# Mutating a minibinder against a transthyretin-like protein

The target is a transthyretin-like family protein from Rhabditomorpha.

Target sequence: MKTVCLLLGCVLVGVNAKMQNITVKGTTICNKKRLGGVTVELWEKDTLDPNDLLASVSTSSEGEFLVKGGQNEFGSIEPFIRVIHTCNVKKSKCKRVSEYEIPKSKINGVYNMTFVTLDIHSAVDSEKC

Starting minibinder: GEIERRIRRLERRLQRIFQRLQRLERQLREAERSGASARRQAYLKRRVRDTKIEIEETQNRIAQLELA

All structures and outcomes here are a model's predictions and have not been verified by experiment.

## E to Y at position 56, N to S at position 60

On the binder's second helix, E56 rests against target Y100 and hydrogen-bonds to the backbone of E101, while binder N60 bonds to the backbone of target F115. What happens with tyrosine and serine instead?

The pair is predicted to improve binding and becomes the reference, the design that subsequent mutations build on. Y56 stays against target Y100 and bonds to the E99 backbone, S60 reaches the backbones of target M113 and F115, and binder E57 gains a hydrogen bond to target Y111. Aromatic packing and a well-placed hydroxyl may outweigh contacts lost by binder K52 and Q59.

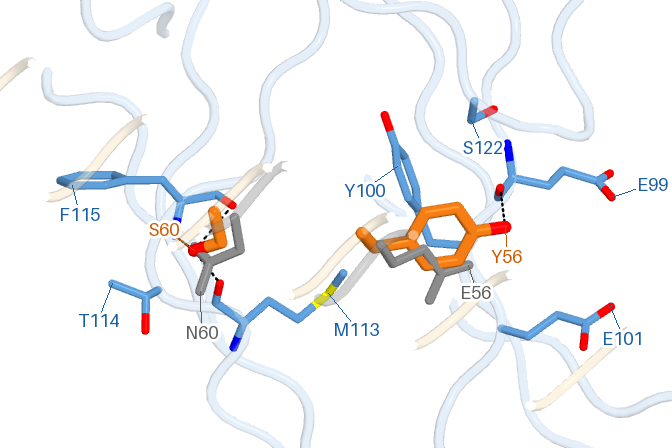
E to Y at position 56 and N to S at position 60 near Y100, M113 and F115, with old side chains gray, new ones orange and target residues blue. Throughout, dashed lines are the polar contacts of just the one model drawn; some don't hold up in repeat predictions, and the text doesn't count them.

## L to Y at position 21, Q to M at position 64

Binder L21, on the first helix, has no lasting target contact, and Q64 lies against target T114 and F115. Do tyrosine and methionine make a difference?

The candidate scores level with the reference and is set aside. Y21 reaches target A123, M64 keeps the same neighbours, and binder K52 forms a salt bridge with target E101, all without evident benefit.

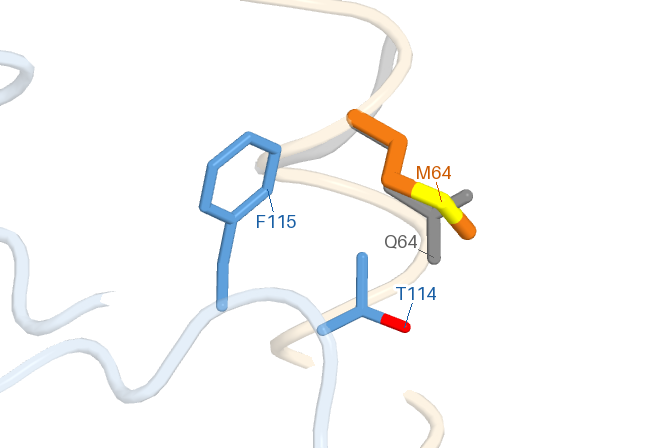
Q to M at position 64, beside target T114 and F115.

## Q to S at position 64

How does a short serine compare with binder Q64, which touches target loop residues T114 and F115?

It is predicted to be tolerated, and the reference stands. S64 touches only F115, suggesting that the T114 contact contributes little.

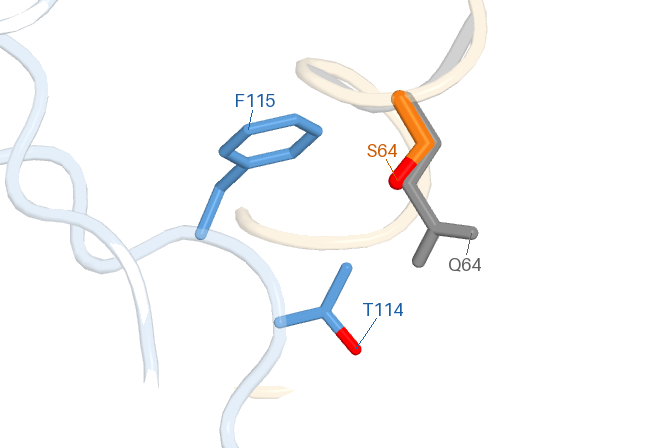
Q to S at position 64, beside target T114 and F115.

## S to N at position 60, E to M at position 66

Binder S60 bonds to the backbones of target M113 and F115, while binder E66 only grazes target K32. What follows from restoring asparagine and adding methionine?

This candidate underperforms in silico and is dropped. N60 keeps only the F115 bond and M66 makes no lasting contact, though binder R49 and K52 gain some. Serine may fit this loop better, but the two mutations cannot be separated.

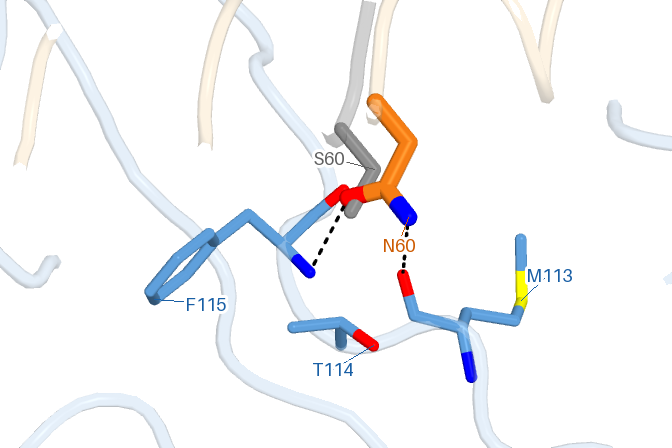
S to N at position 60, with target M113, T114 and F115.

## F to I at position 18, Q to R at position 59

Binder F18, on the first helix, has no stable target contact, and Q59 leans on target I120. How do isoleucine and arginine fare?

The result is expected to be a stronger binder and is the new reference. I18 makes no stable contact either, while R59 keeps I120 and bonds to the backbone of target H121. Binder R49 now engages target E78 and P79, and binder K52 forms a salt bridge with target E101. Arginine's reach is a plausible cause, though I18 could contribute indirectly.

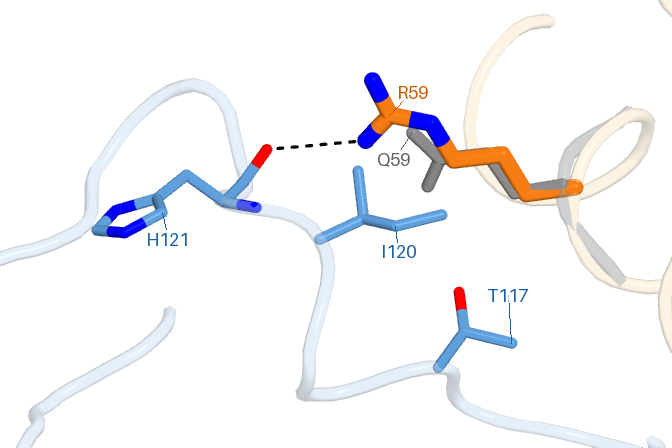
Q to R at position 59, with target T117, I120 and H121.

## S to A at position 60, L to F at position 67

Binder S60 bonds to the target backbone at M113 and F115, and binder L67 nestles among target I29, K32 and F115. What if one loses its hydroxyl and the other becomes aromatic?

The pair is predicted to impair binding and is not kept. F67 has the same partners as leucine, but A60 merely brushes the loop. The missing hydrogen bonds are the likelier cost, although the bulkier ring may share the blame.

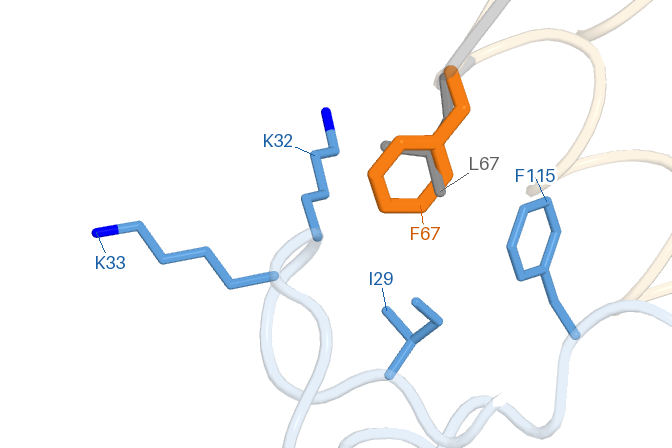
L to F at position 67, among target I29, K32 and F115.

## Q to V at position 64

Binder Q64 still lies against target T114 and F115. Does a branched, nonpolar valine change anything?

The mutation is predicted to be neutral, so glutamine stays. Like serine, V64 touches only F115, another sign that this position is undemanding.

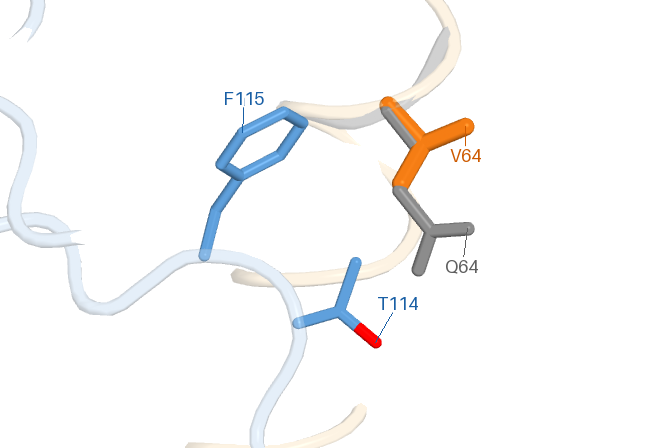
Q to V at position 64, beside target T114 and F115.

## Y to L at position 56, S to N at position 60

In the current reference, binder Y56 touches target Y100 and S122 and hydrogen-bonds to E101 and the A123 backbone. Binder S60 holds the backbones of target M113 and F115. What do leucine and asparagine do here?

The candidate scores far below the reference and is discarded. L56 touches target Y100 and M113 without tyrosine's hydrogen bonds, and the salt bridge to target E101 passes from binder K52 to R49. Since N60 retains serine's backbone bonds this time, suspicion falls mainly on the loss of tyrosine.

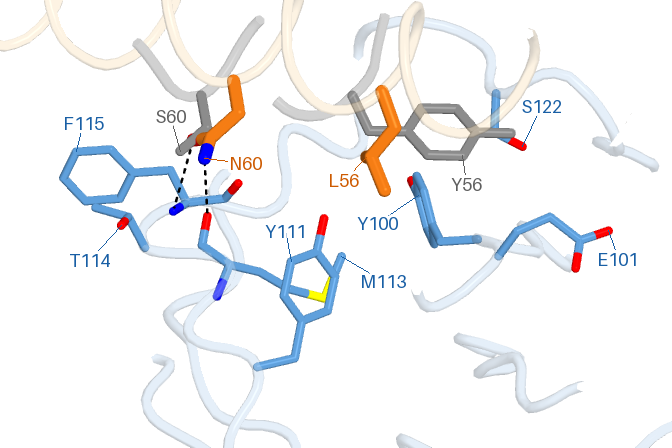
Y to L at position 56 and S to N at position 60, with target Y100, M113, F115 and S122.

## R to L at position 49, R to K at position 59

Binder R49 lies along target E78 and E101 and bonds to the backbones of P79 and I102. Binder R59 meets target I120 and the H121 backbone. What comes of replacing both arginines?

The candidate is expected to be a much weaker binder, so both remain. L49 keeps only target E101 and K59 only target I120, while binder I53 and Y56 also lose contacts. Arginine's broad, hydrogen-donating tip probably suits these exposed stretches of backbone, and at position 49 its charge complements the nearby glutamates.

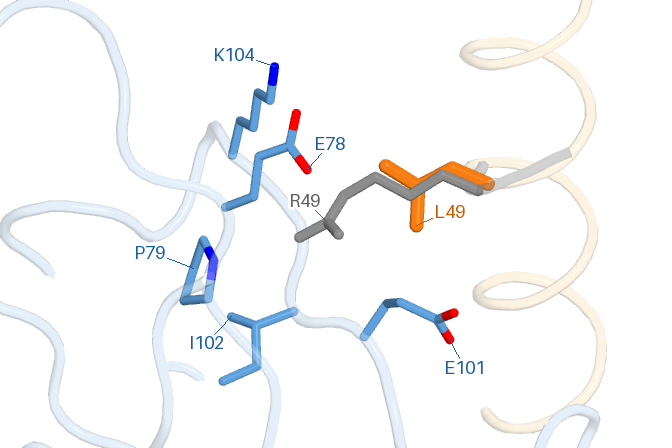
R to L at position 49, with target E78, P79, E101 and I102.

## E to K at position 57, R to K at position 59

Binder E57 hydrogen-bonds to target Y111, and binder R59 engages target I120 and H121. How does lysine at both positions perform?

The pair is predicted to be damaging and is left behind. K57 hardly reaches Y111, whereas K59 preserves arginine's contacts, including the H121 backbone bond. That hints at the charge reversal at position 57, although binder Y56 also shifts away from target S122.

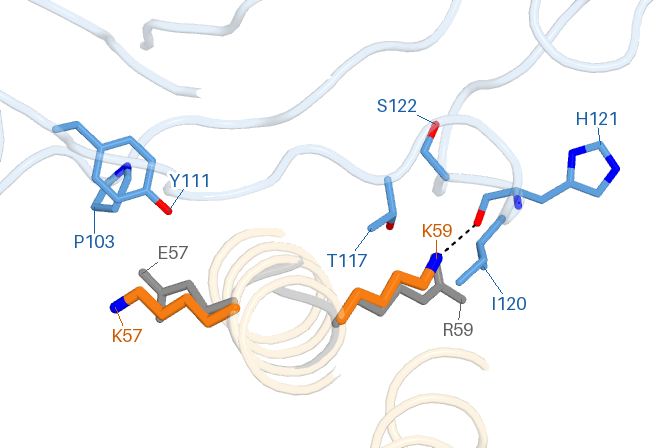
E to K at position 57 and R to K at position 59, with target Y111, I120 and H121.

## E to P at position 57, L to M at position 67

With binder E57 bonded to target Y111, and binder L67 set among target I29, K32 and F115, what is the effect of proline and methionine?

They are predicted to be tolerated, leaving the reference unchanged. M67 keeps leucine's partners, but P57 has no lasting contact, and proline usually strains a helix. New contacts from binder Y56 to target E101 and M113 may compensate. The Y111 bond appears dispensable here.

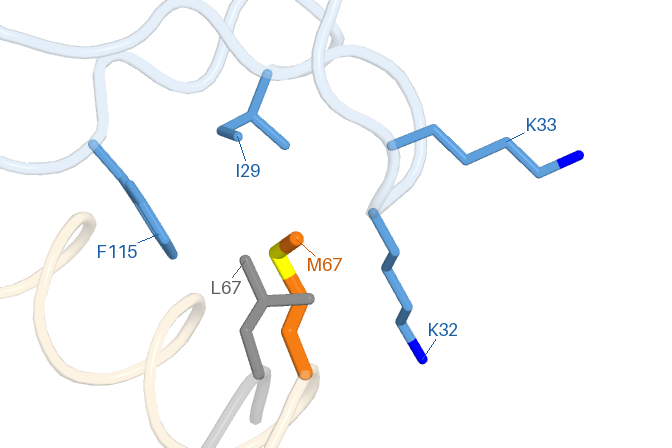
L to M at position 67, among target I29, K32 and F115.

## Y to L at position 56, A to E at position 63

Binder Y56 spans target Y100, E101, S122 and A123, while the small binder A63 sits against target F115. How does leucine do when paired with glutamate?

The candidate underperforms badly in silico and is rejected. L56 again touches only target Y100 and M113. E63 contacts target F115 and T117 and, along with binder E66, forms a salt bridge to target K32, while binder K52 loses its bridge to target E101. Both candidates with L56 fall steeply, which suggests that tyrosine matters.

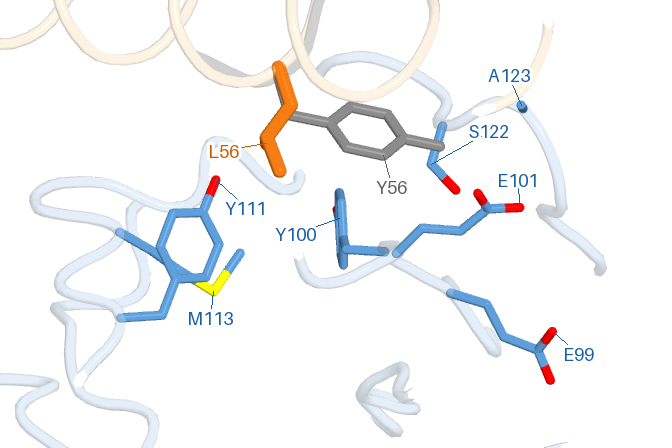
Y to L at position 56, with target Y100, M113, S122 and A123.

## I to T at position 53, E to R at position 66

Binder I53 presses against target E101 and P103, and binder E66 skims target K32. What happens with threonine and arginine?

The pair is predicted to impair binding severely and is not adopted. The model cannot place this binder reliably, so there are no new contacts to interpret. Threonine may weaken a nonpolar contact, or arginine may repel K32, but both ideas are conjecture.

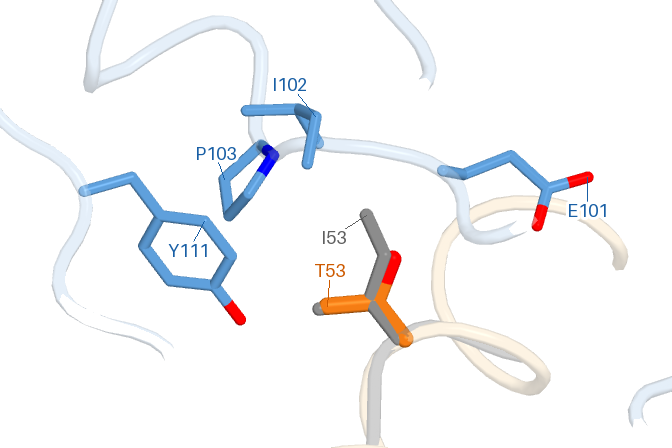
I to T at position 53, overlaid on the reference's pose near target E101 and P103.

## R to F at position 49, E to Q at position 66

Binder R49 engages target E78, P79, E101 and I102, whereas binder E66 scarcely meets target K32. What if both charges are removed?

This candidate scores far below the reference, which is retained. The binder settles in a different pose, with F49 against target R34 and F115 and Q66 lacking a stable partner. Phenylalanine cannot reproduce arginine's hydrogen bonds, so R49 may help hold the original arrangement.

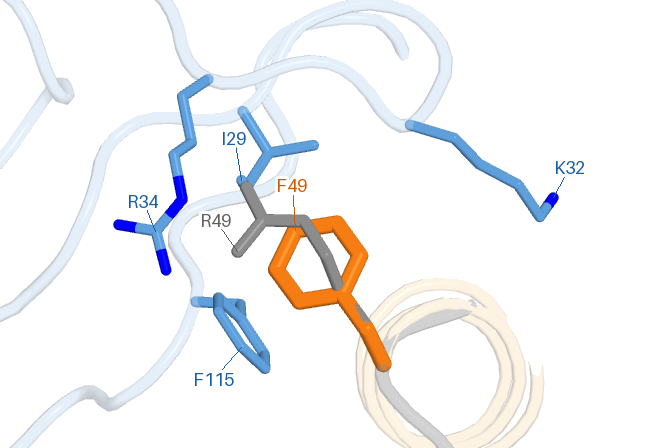
R to F at position 49 near target R34 and F115, with the old binder overlaid on the new pose.

## K to R at position 52

Binder K52 touches target E101 and A123 and forms a salt bridge with E101. Does exchanging one positive side chain for another matter?

The mutation is predicted to be advantageous, and this candidate becomes the reference. R52 has the same partners, and binder Y56 loses its hydrogen bond to target E101, so the contacts do not explain the gain. Arginine's flat guanidinium group may simply meet the glutamate at a better angle.

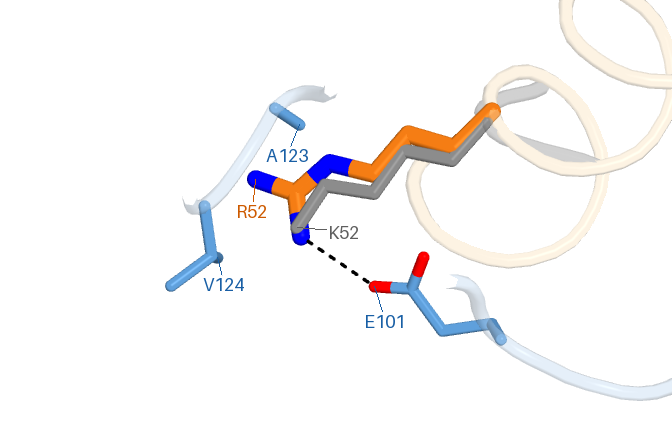
K to R at position 52, with target E101, A123 and V124.

## E to F at position 57

Binder E57 both touches and hydrogen-bonds to target Y111. How does an aromatic ring fare beside that tyrosine?

It is predicted to be highly damaging, and glutamate stays. F57 finds no lasting target contact. Because the proline candidate gives up the same bond without penalty, the ring's bulk may be the problem, though the contacts do not show this.

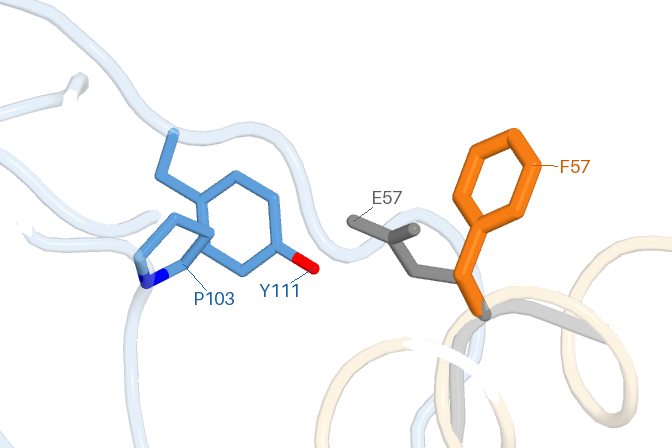
E to F at position 57, near target P103 and Y111.

## Y to K at position 56, A to L at position 63

Binder Y56 touches target Y100 and S122 and bonds to the A123 backbone, and binder A63 meets target F115. What do lysine and leucine bring?

The candidate is expected to be a weaker binder and is not kept. K56 touches target Y100 and M113 and bonds to Y111 and the E101 backbone, while L63 adds target I29. However, binder R59 loses its bond to target H121, and binder L67 leaves target K32. The new contacts may not make up for releasing the target loop from H121 to A123.

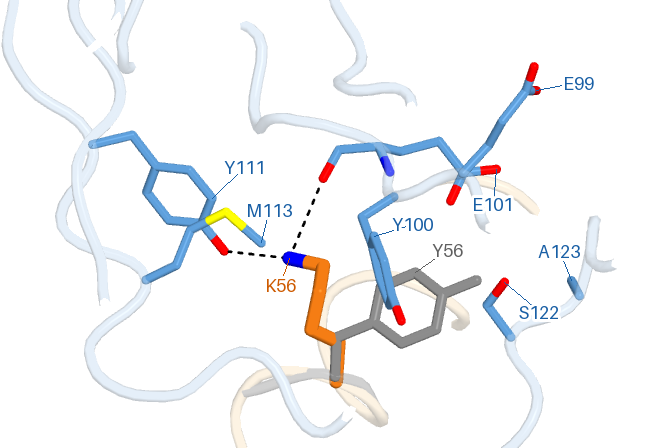
Y to K at position 56, with target Y100, E101, Y111 and M113.

## The resulting design

The best design overall is the reference that gains R52: GEIERRIRRLERRLQRIIQRLQRLERQLREAERSGASARRQAYLKRRVRDTRIEIYETRSRIAQLELA

It carries F to I at position 18, K to R at position 52, E to Y at position 56, Q to R at position 59 and N to S at position 60. It is expected to be a much stronger binder than the starting design, and its interface is modelled with confidence.

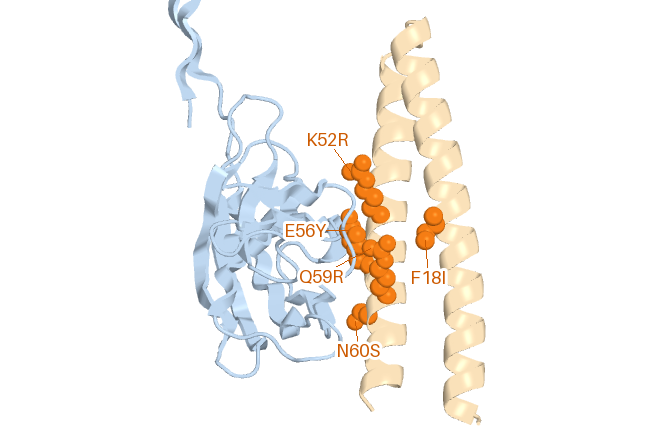
The final complex, with the target pale blue, the binder pale orange and the side chains that differ from the start as orange spheres.

## What this target wants from a binder

The predictions favor an interface carried by the binder's second helix, with side chains that hydrogen-bond to the target's backbone. They prefer arginine at 49 for target P79 and I102, tyrosine at 56 against target Y100 and reaching A123, arginine at 59 for target H121, and serine at 60 for target M113 and F115. These preferences are inferred from paired mutations. Single mutations support arginine over lysine at 52, beside target E101, and glutamate over phenylalanine at 57, beside target Y111.

Nonpolar residues complete the modelled interface: isoleucine at 53 on target P103, alanine at 63 on target F115, and leucine or methionine at 67 among target I29, K32 and F115. Binder position 64 accepts every substitution tried.

The predictions disfavor a bulky ring at 57, along with candidates that replace R49, Y56, R59 or S60, or that combine threonine at 53 with arginine at 66. They give little reason to trade these residues away just to gain contacts elsewhere.